# Side-chain changes in a minibinder against AGAMOUS-like 20

The starting design is an 84-residue minibinder modelled against AGAMOUS-like 20 from Pentapetalae. Its fifth strand pairs edge to edge with a target strand, its first helix lies along a target helix, and its sheet meets a second target helix. All structures and effects on binding described here are computed estimates, presumably reasonable but never measured.

Target sequence: MVRGKTQMKRIENATSRQVTFSKRRNGLLKKAFELSVLCDAEVSLIIFSPKGKLYEFASSNMQDTIDRYLRHTKDRVSTKPVSEENMQHLKYEAANMMKKIEQLEASKRKLLGEGIGTCSIEELQQIEQQLEKSVKCIRARKTQVFKEQIEQLKQKVK

Starting binder: GEDYEEEFEVNGVKITLKFKNASKSVVEKITKAIKDLLEELSKFPPMVAKISVDNGEQYIKAIAVDEDDGVYVELFIILKNLNQ

Computed backbone of the complex, before any changes:
């Protein structure tokens, strides 16, 4: 067993993590800068480190970029992490978004017939109903396309 | 200029960029730059990204939370109509 060696992962000391974080941070800042000079793009980047330091990059005014995004998407207004309390709220938001995406992907897989072996009969009926709705929508569009083609042919013969 | 649609995937997240009245070389450069930036962000897993379009502009927000290291990253990108 490879784990016979004692806690080699004990190198998790702050120095080792700081070096790894610094490399990831610098790479991220470099790519953000490269994008900002390549095209007419507004880029704002906020990084909160393990030691509580804040790193920022903005191609223009950071607050203006964030405000424009929030106004356009109706997301929450405050995005400035000034404390660990704000960091916890942002972590919670990210976790909720991750869960929602995971749920949507699972639902998509079931609609494709994947992973349905553990579904209850009620779940299978819901999936079937959604598929029937989708087929009805597709059939309606096919009918409309045929009607459009027939009308085009009528115009040419006239 | 022509219209282009570019798709790529980063850390299991599918991303679609739309370009109007653009050159192919500009589209390729910007797509690669955005892909590279999001790939750097994905080094702080888990990562989520949201893309929306309004009035021909594309708005991207990506969040990465490295819970093991206590790192939080937030990225905002606004893409405007792209010229040469």
């Amino acid at each position: 067993m490879v784990r016979g060696k004692t806690q080699m992962k004990r190198i998790e000391n702050a120095t080792s993590r700081q070096v790894t974080f610094s490399k990831r941070r610098n790479g991220l800042l470099k790519k953000a800068f490269e994008l900002s000079v390549l095209c007419d793009a507004e880029v704002s980047l906020i990084i909160f480190s393990p030691k509580g330091k804040l790193y920022e990059f903005a191609s223009s005014n950071m607050q203006d970029t964030i405000d424009r995004y929030l106004r356009h998407t109706k997301d929450r207004v405050s995005t400035k992490p000034v404390s660990e309390e704000n960091m916890q709220h942002l972590k919670y938001e990210a976790a909720n978004m991750m869960k929602k995406i995971e749920q949507l992907e699972a639902s998509k897989r079931k609609l494709l017939g994947e992973g349905i072996g553990t579904c209850s009969i009620e779940e299978l009926q819901q999936i079937e109903q959604q598929l029937e709705k989708s087929v009805k929508c597709i059939r309606a569009r096919k009918t409309q396309v045929f009607k459009e083609q027939i009308e085009q042919l009528k115009q040419k013969v006239k | 200029g022509e219209d282009y649609e570019e798709e790529f995937e980063v850390n299991g997240v599918k991303i679609t960029l739309k370009f109007k009245n653009a050159s192919k070389s500009v589209v390729e450069k910007i797509t690669k730059a955005i892909k590279d930036l999001l790939e750097e962000l994905s080094k702080f897993p888990p990562m989520v990204a949201k893309i929306s379009v309004d009035n021909g502009e594309q708005y991207i927000k990506a969040i990465a939370v490295d819970e093991d290291d206590g790192v939080y990253v937030e990225l905002f990108i606004i893409l405007k109509n792209l010229n040469q």

Binder Tyr72, Glu74, Phe76 and Ile78 form backbone hydrogen bonds with target Phe48, Ile46, Ser44 and Glu42, respectively. The intervening binder side chains rest on nonpolar target residues, and salt bridges line the margins. Each round begins from the reference, the best design so far.

## Round 1: Glu57Asp/Val73Tyr

Benchmarked against the reference, the Glu57Asp/Val73Tyr variant ranks far lower for predicted binding. In the reference, binder Glu57 in strand 4 forms a salt bridge with target Arg68, while binder Val73 in strand 5 nestles against target Leu28 and Ile47. The variant cannot be placed reliably. Tyrosine may be too bulky for this site, and aspartate may not reach the arginine, but their effects cannot be separated.

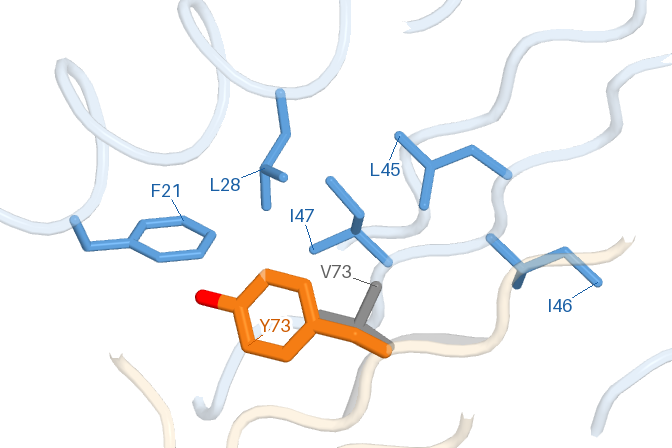
Binder Val73Tyr, with the old side chain in gray, the new in orange, and target residues including Leu28 and Ile47 in blue. The close-ups each come from a single predicted structure, whose polar contacts are dashed; some don't hold up in repeat predictions, and the text doesn't count them.

## Round 2: Val65Gln

The Val65Gln variant brings essentially no predicted gain or loss. Neither side chain touches the target consistently from this strand 4 position. Elsewhere, binder Asp68 gains a salt bridge with target Arg17 as binder Lys50 loses one with target Asp75, perhaps an even trade. The reference stands.

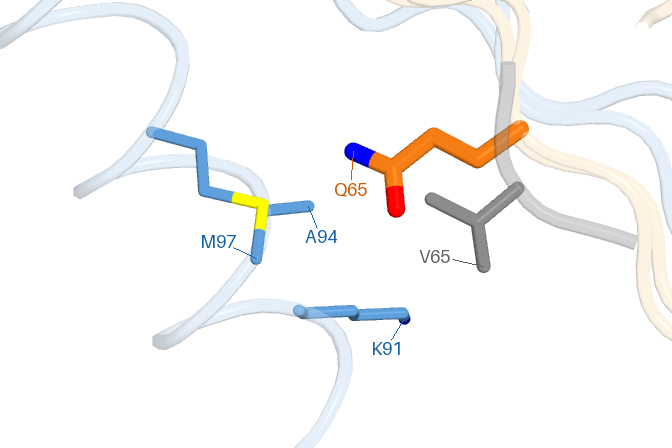
Binder Val65Gln, shown with target Lys91, Ala94 and Met97.

## Round 3: Asp54Glu/Val65Ala

Asp54Glu/Val65Ala in the binder leaves modelled binding about as it is. In strand 3, the longer glutamate still leans on target His72 but lacks the hydrogen bond that aspartate makes. Binder Ala65 only grazes target Met98, and binder Tyr72 picks up target Ala94. These small differences appear unimportant or offsetting, and neither change is kept.

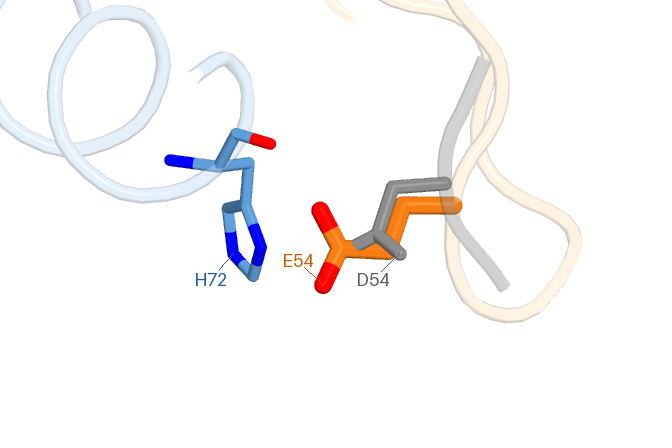
Binder Asp54Glu beside target His72.

## Round 4: Glu74Leu

Predicted binding after Glu74Leu is, tentatively, unchanged. Leucine preserves the backbone hydrogen bond with target Ile46 and adds nonpolar contact with target Phe48, Leu90 and Ala94. The binder shifts, reaching target Met97 and Met98 but losing the salt bridge to target Asp75. The contacts do not explain why the extra packing earns nothing, and glutamate stays.

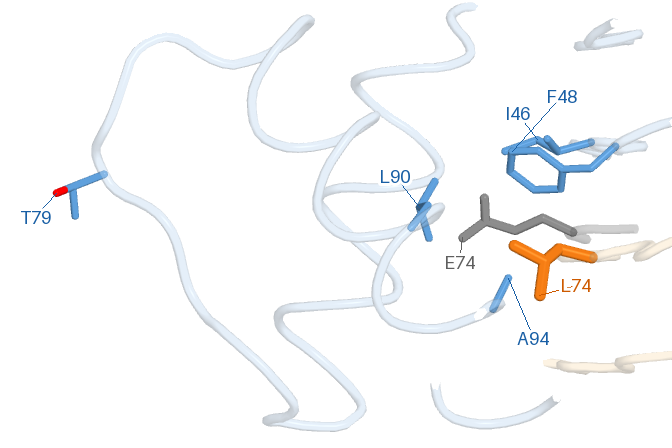
Binder Glu74Leu with target Ile46, Phe48, Leu90 and Ala94.

## Round 5: Val71Lys

Set against the reference, the Val71Lys variant ranks far lower for computed binding. Binder Val71, early in strand 5, sits against target Phe21 and Pro50, whereas lysine yields no dependable model of the complex. A likely reason is the cost of putting a charge on this nonpolar patch.

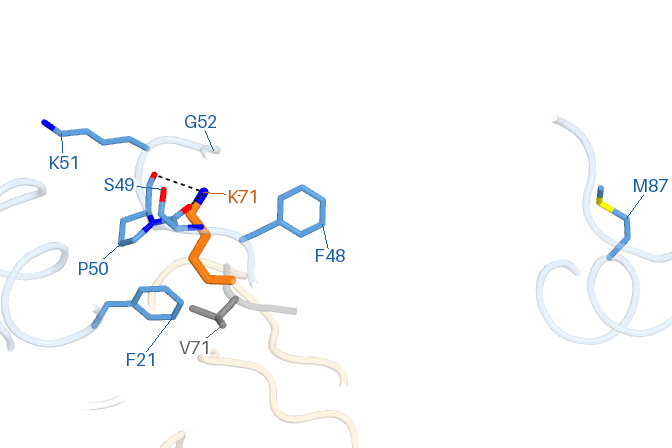
Binder Val71Lys with target Phe21, Phe48, Ser49 and Pro50.

## Round 6: Tyr59Lys/Gly70Val

The Tyr59Lys/Gly70Val variant is predicted to bind about equally well and is not adopted. Binder Tyr59, in strand 4, lies against target Tyr69 and His72. With the binder repositioned, lysine keeps the first contact and hydrogen bonds to the backbone of target Arg68, possibly compensating for the missing ring. Binder position 70 merely brushes target Phe48, Ser49 and Pro50 as either glycine or valine.

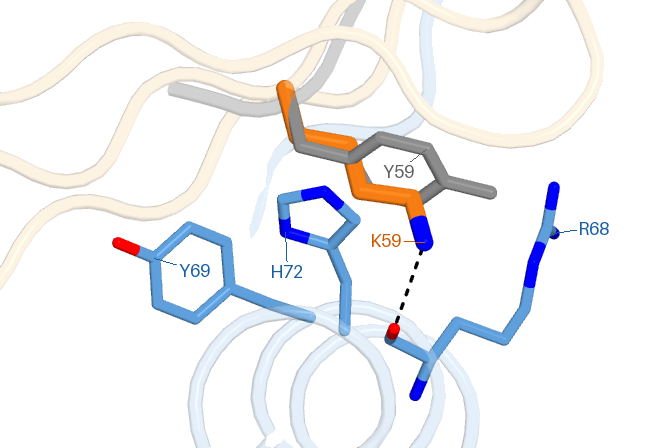
Binder Tyr59Lys with target Arg68, Tyr69 and His72, the old binder superimposed on the new pose.

## Round 7: Lys29Tyr/Val71Trp

Lys29Tyr/Val71Trp in the binder weakens predicted binding. Tyrosine, in helix 1, touches target Leu38 as lysine does, and tryptophan retains target Phe21 and Pro50 while adding Ser49. However, binder Ala33 and Asp36 lose their packing against target Leu35 and Lys31, and the salt bridge to target Asp75 disappears. The added bulk may unseat the helix, although either change could be responsible.

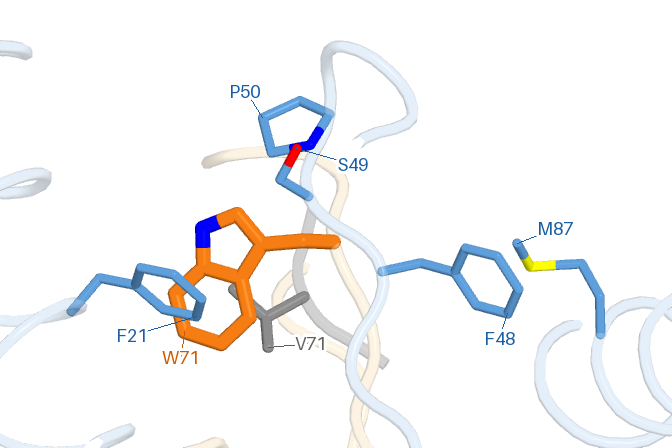
Binder Val71Trp with target Phe21, Ser49 and Pro50.

## Round 8: Leu75Glu

Binding after Leu75Glu is expected to be sharply reduced. Binder Leu75 meets target Leu45 in the middle of the paired strands, and with glutamate no trustworthy arrangement emerges. Burying a carboxylate here would probably strip it of water without supplying a partner.

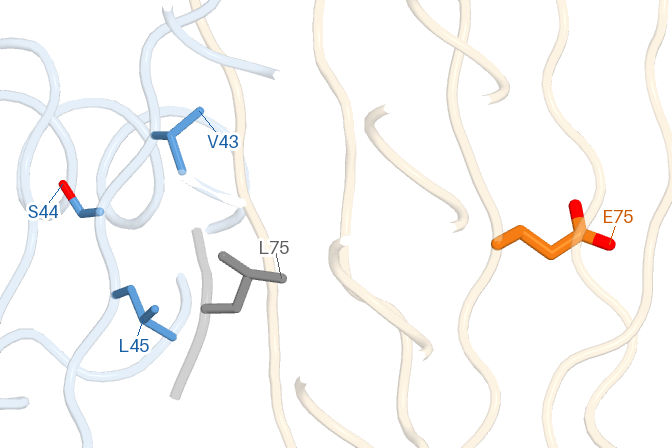
Binder Leu75Glu with target Val43, Ser44 and Leu45, the variant superimposed on the earlier pose.

## Round 9: Asp69Glu

Compared with the reference, the Asp69Glu variant ranks higher for predicted binding and becomes the new reference. Binder Asp69, in the loop before strand 5, forms salt bridges with target Arg17 and Arg24, of which glutamate keeps only the latter. The pose shifts, bringing binder Val10 and Val13 onto target Ile11, with Val13 also meeting target Lys9, while binder Asp54 stops packing against target His72. The benefit may come from the longer side chain allowing this broader fit.

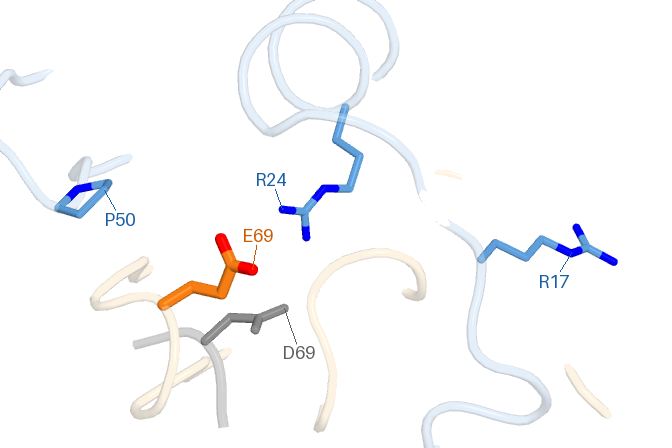
Binder Asp69Glu with target Arg17, Arg24 and Pro50.

## Round 10: Phe44Leu

The Phe44Leu variant is dropped, being predicted to bind far worse. From the loop after helix 1, binder Phe44 spans target Phe21, Arg24 and Leu28, but leucine reaches only Arg24. The binder moves and loses packing against target Lys9 and Ile11, although its Glu69 gains a salt bridge with target Arg17. Leucine seems too small to cover the surface that the flat ring does.

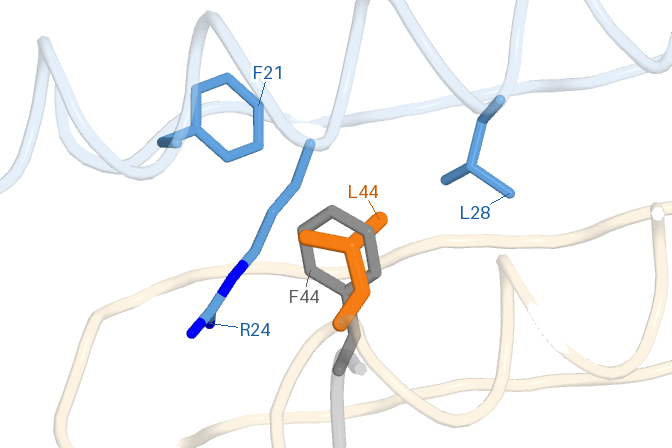
Binder Phe44Leu with target Phe21, Arg24 and Leu28, the old binder superimposed on the new pose.

## Round 11: Tyr59Met

Tyr59Met in the binder weakens modelled binding. In the current reference, the tyrosine contacts target Tyr69, His72 and Thr73 and hydrogen bonds to His72. Methionine retains only the packing against His72, and contacts with target Lys9 and Ile11 are lost, though others appear. Together with round 6, this suggests that the position benefits from reaching target Tyr69 and offering a hydrogen bond.

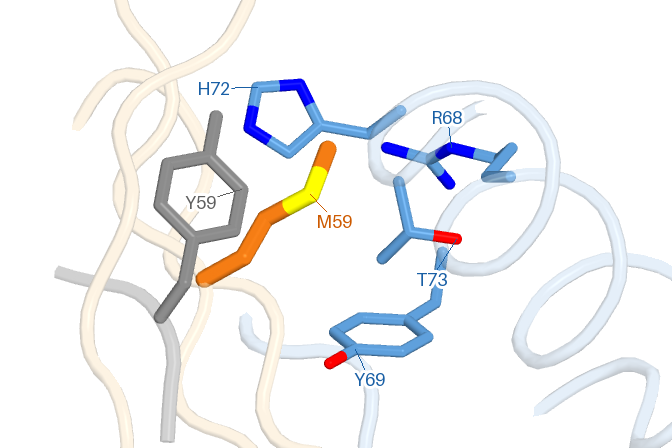
Binder Tyr59Met with target Arg68, Tyr69, His72 and Thr73.

## Round 12: Val73Thr

Computed binding after Val73Thr is greatly reduced. Threonine holds on to target Ile47 but loses target Leu28, and packing against target Lys9 and Ile11 also goes. Because threonine is close to valine in shape, the probable cause is its hydroxyl, which replaces a methyl group in nonpolar surroundings.

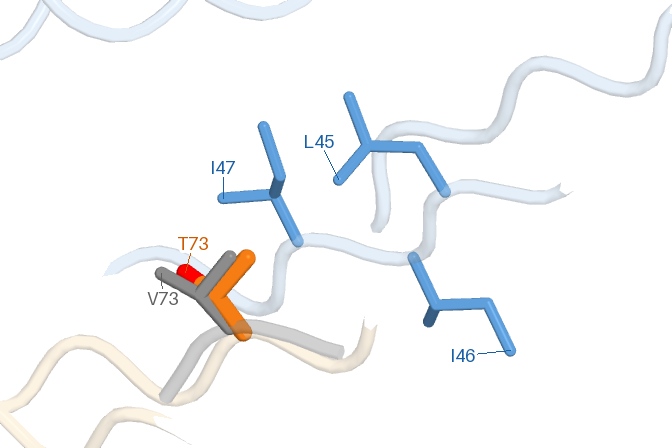
Binder Val73Thr with target Leu45, Ile46 and Ile47, the old binder superimposed on the new pose.

## Round 13: Leu75Phe/Asn81Arg

Benchmarked against the reference, the Leu75Phe/Asn81Arg variant ranks far lower for predicted binding. Phenylalanine still meets target Leu45, and binder loop position 81 makes no lasting contact before or after. Binder Ile77 gains target Val43, but binder Val53 leaves target Gly4, and binder Lys80 loses a backbone hydrogen bond with target Asp40. The ring may crowd the paired strands, though a contribution from the arginine cannot be excluded.

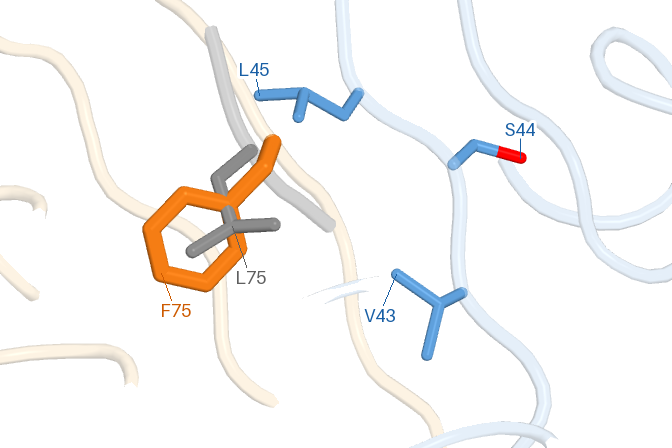
Binder Leu75Phe with target Val43, Ser44 and Leu45.

## Round 14: Ala33Gln/Ile51Val

The Ala33Gln/Ile51Val variant is predicted to bind better and is kept, with Asp69Glu, as the reference. In helix 1, alanine touches target Leu35, whereas the longer glutamine reaches target Cys39. Binder Lys29 also gains that cysteine and a hydrogen bond to the backbone of target Leu38. In strand 3, valine gives up the packing and backbone hydrogen bond that isoleucine makes with target Gln7. Better seating of the helix may outweigh this loss, but neither change is tested alone.

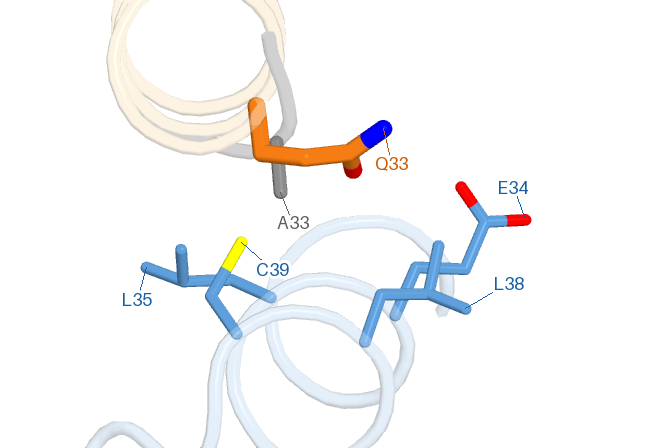
Binder Ala33Gln with target Glu34, Leu35, Leu38 and Cys39.

## Round 15: Phe44Leu

Phe44Leu in the updated binder severely weakens predicted binding. Leucine again keeps target Arg24 while losing target Phe21 and Leu28, and neighbouring binder Lys43 loses its backbone hydrogen bond to Arg24. The same result in two backgrounds supports the inference that the ring itself matters.

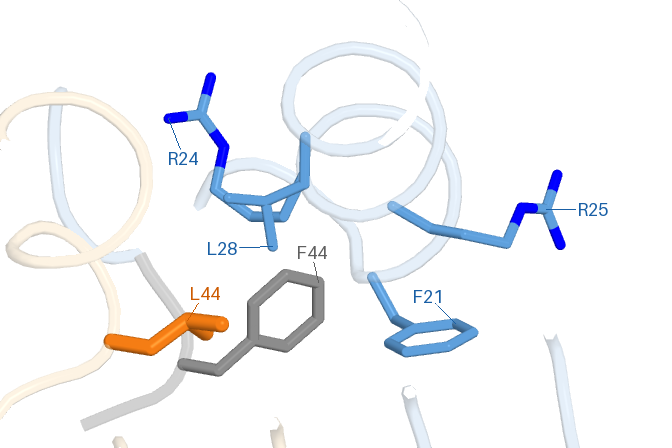
Binder Phe44Leu with target Phe21, Arg24, Arg25 and Leu28.

## Asp69Glu/Ala33Gln/Ile51Val combined

The best design comes from round 14. It carries these three changes, has a confidently modelled interface, and ranks far above the start for predicted binding.

Final binder: GEDYEEEFEVNGVKITLKFKNASKSVVEKITKQIKDLLEELSKFPPMVAKVSVDNGEQYIKAIAVDEDEGVYVELFIILKNLNQ

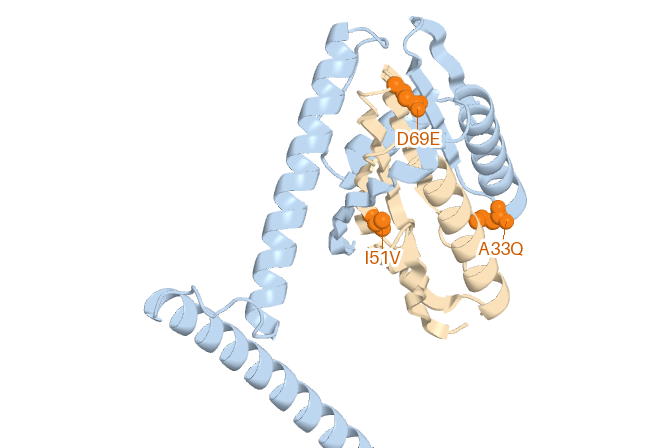
The final complex, with the target in pale blue, the binder in pale orange and side chains that differ from the start as orange spheres.

The predictions favor a binder that pairs its fifth strand with target residues 42 to 48 and supports that pairing with closely fitted nonpolar side chains: Val71 against target Phe21 and Pro50, Val73 against target Leu28 and Ile47, and Leu75 against target Leu45. They also favor an aromatic ring at binder position 44 and, less certainly, a side chain at 59 that both packs and hydrogen bonds. The predicted gains arise at the margins, with glutamate at binder position 69 facing target Arg24, and with binder Gln33 and Val51 together.

Binder positions 54, 65, 70 and 74 tolerate the changes tried without evident benefit. The predictions argue against charge at binder positions 71 and 75, a hydroxyl at 73, leucine at 44 and methionine at 59. Large rings at 71, 73 and 75 also look unfavorable, although each appears only alongside another change.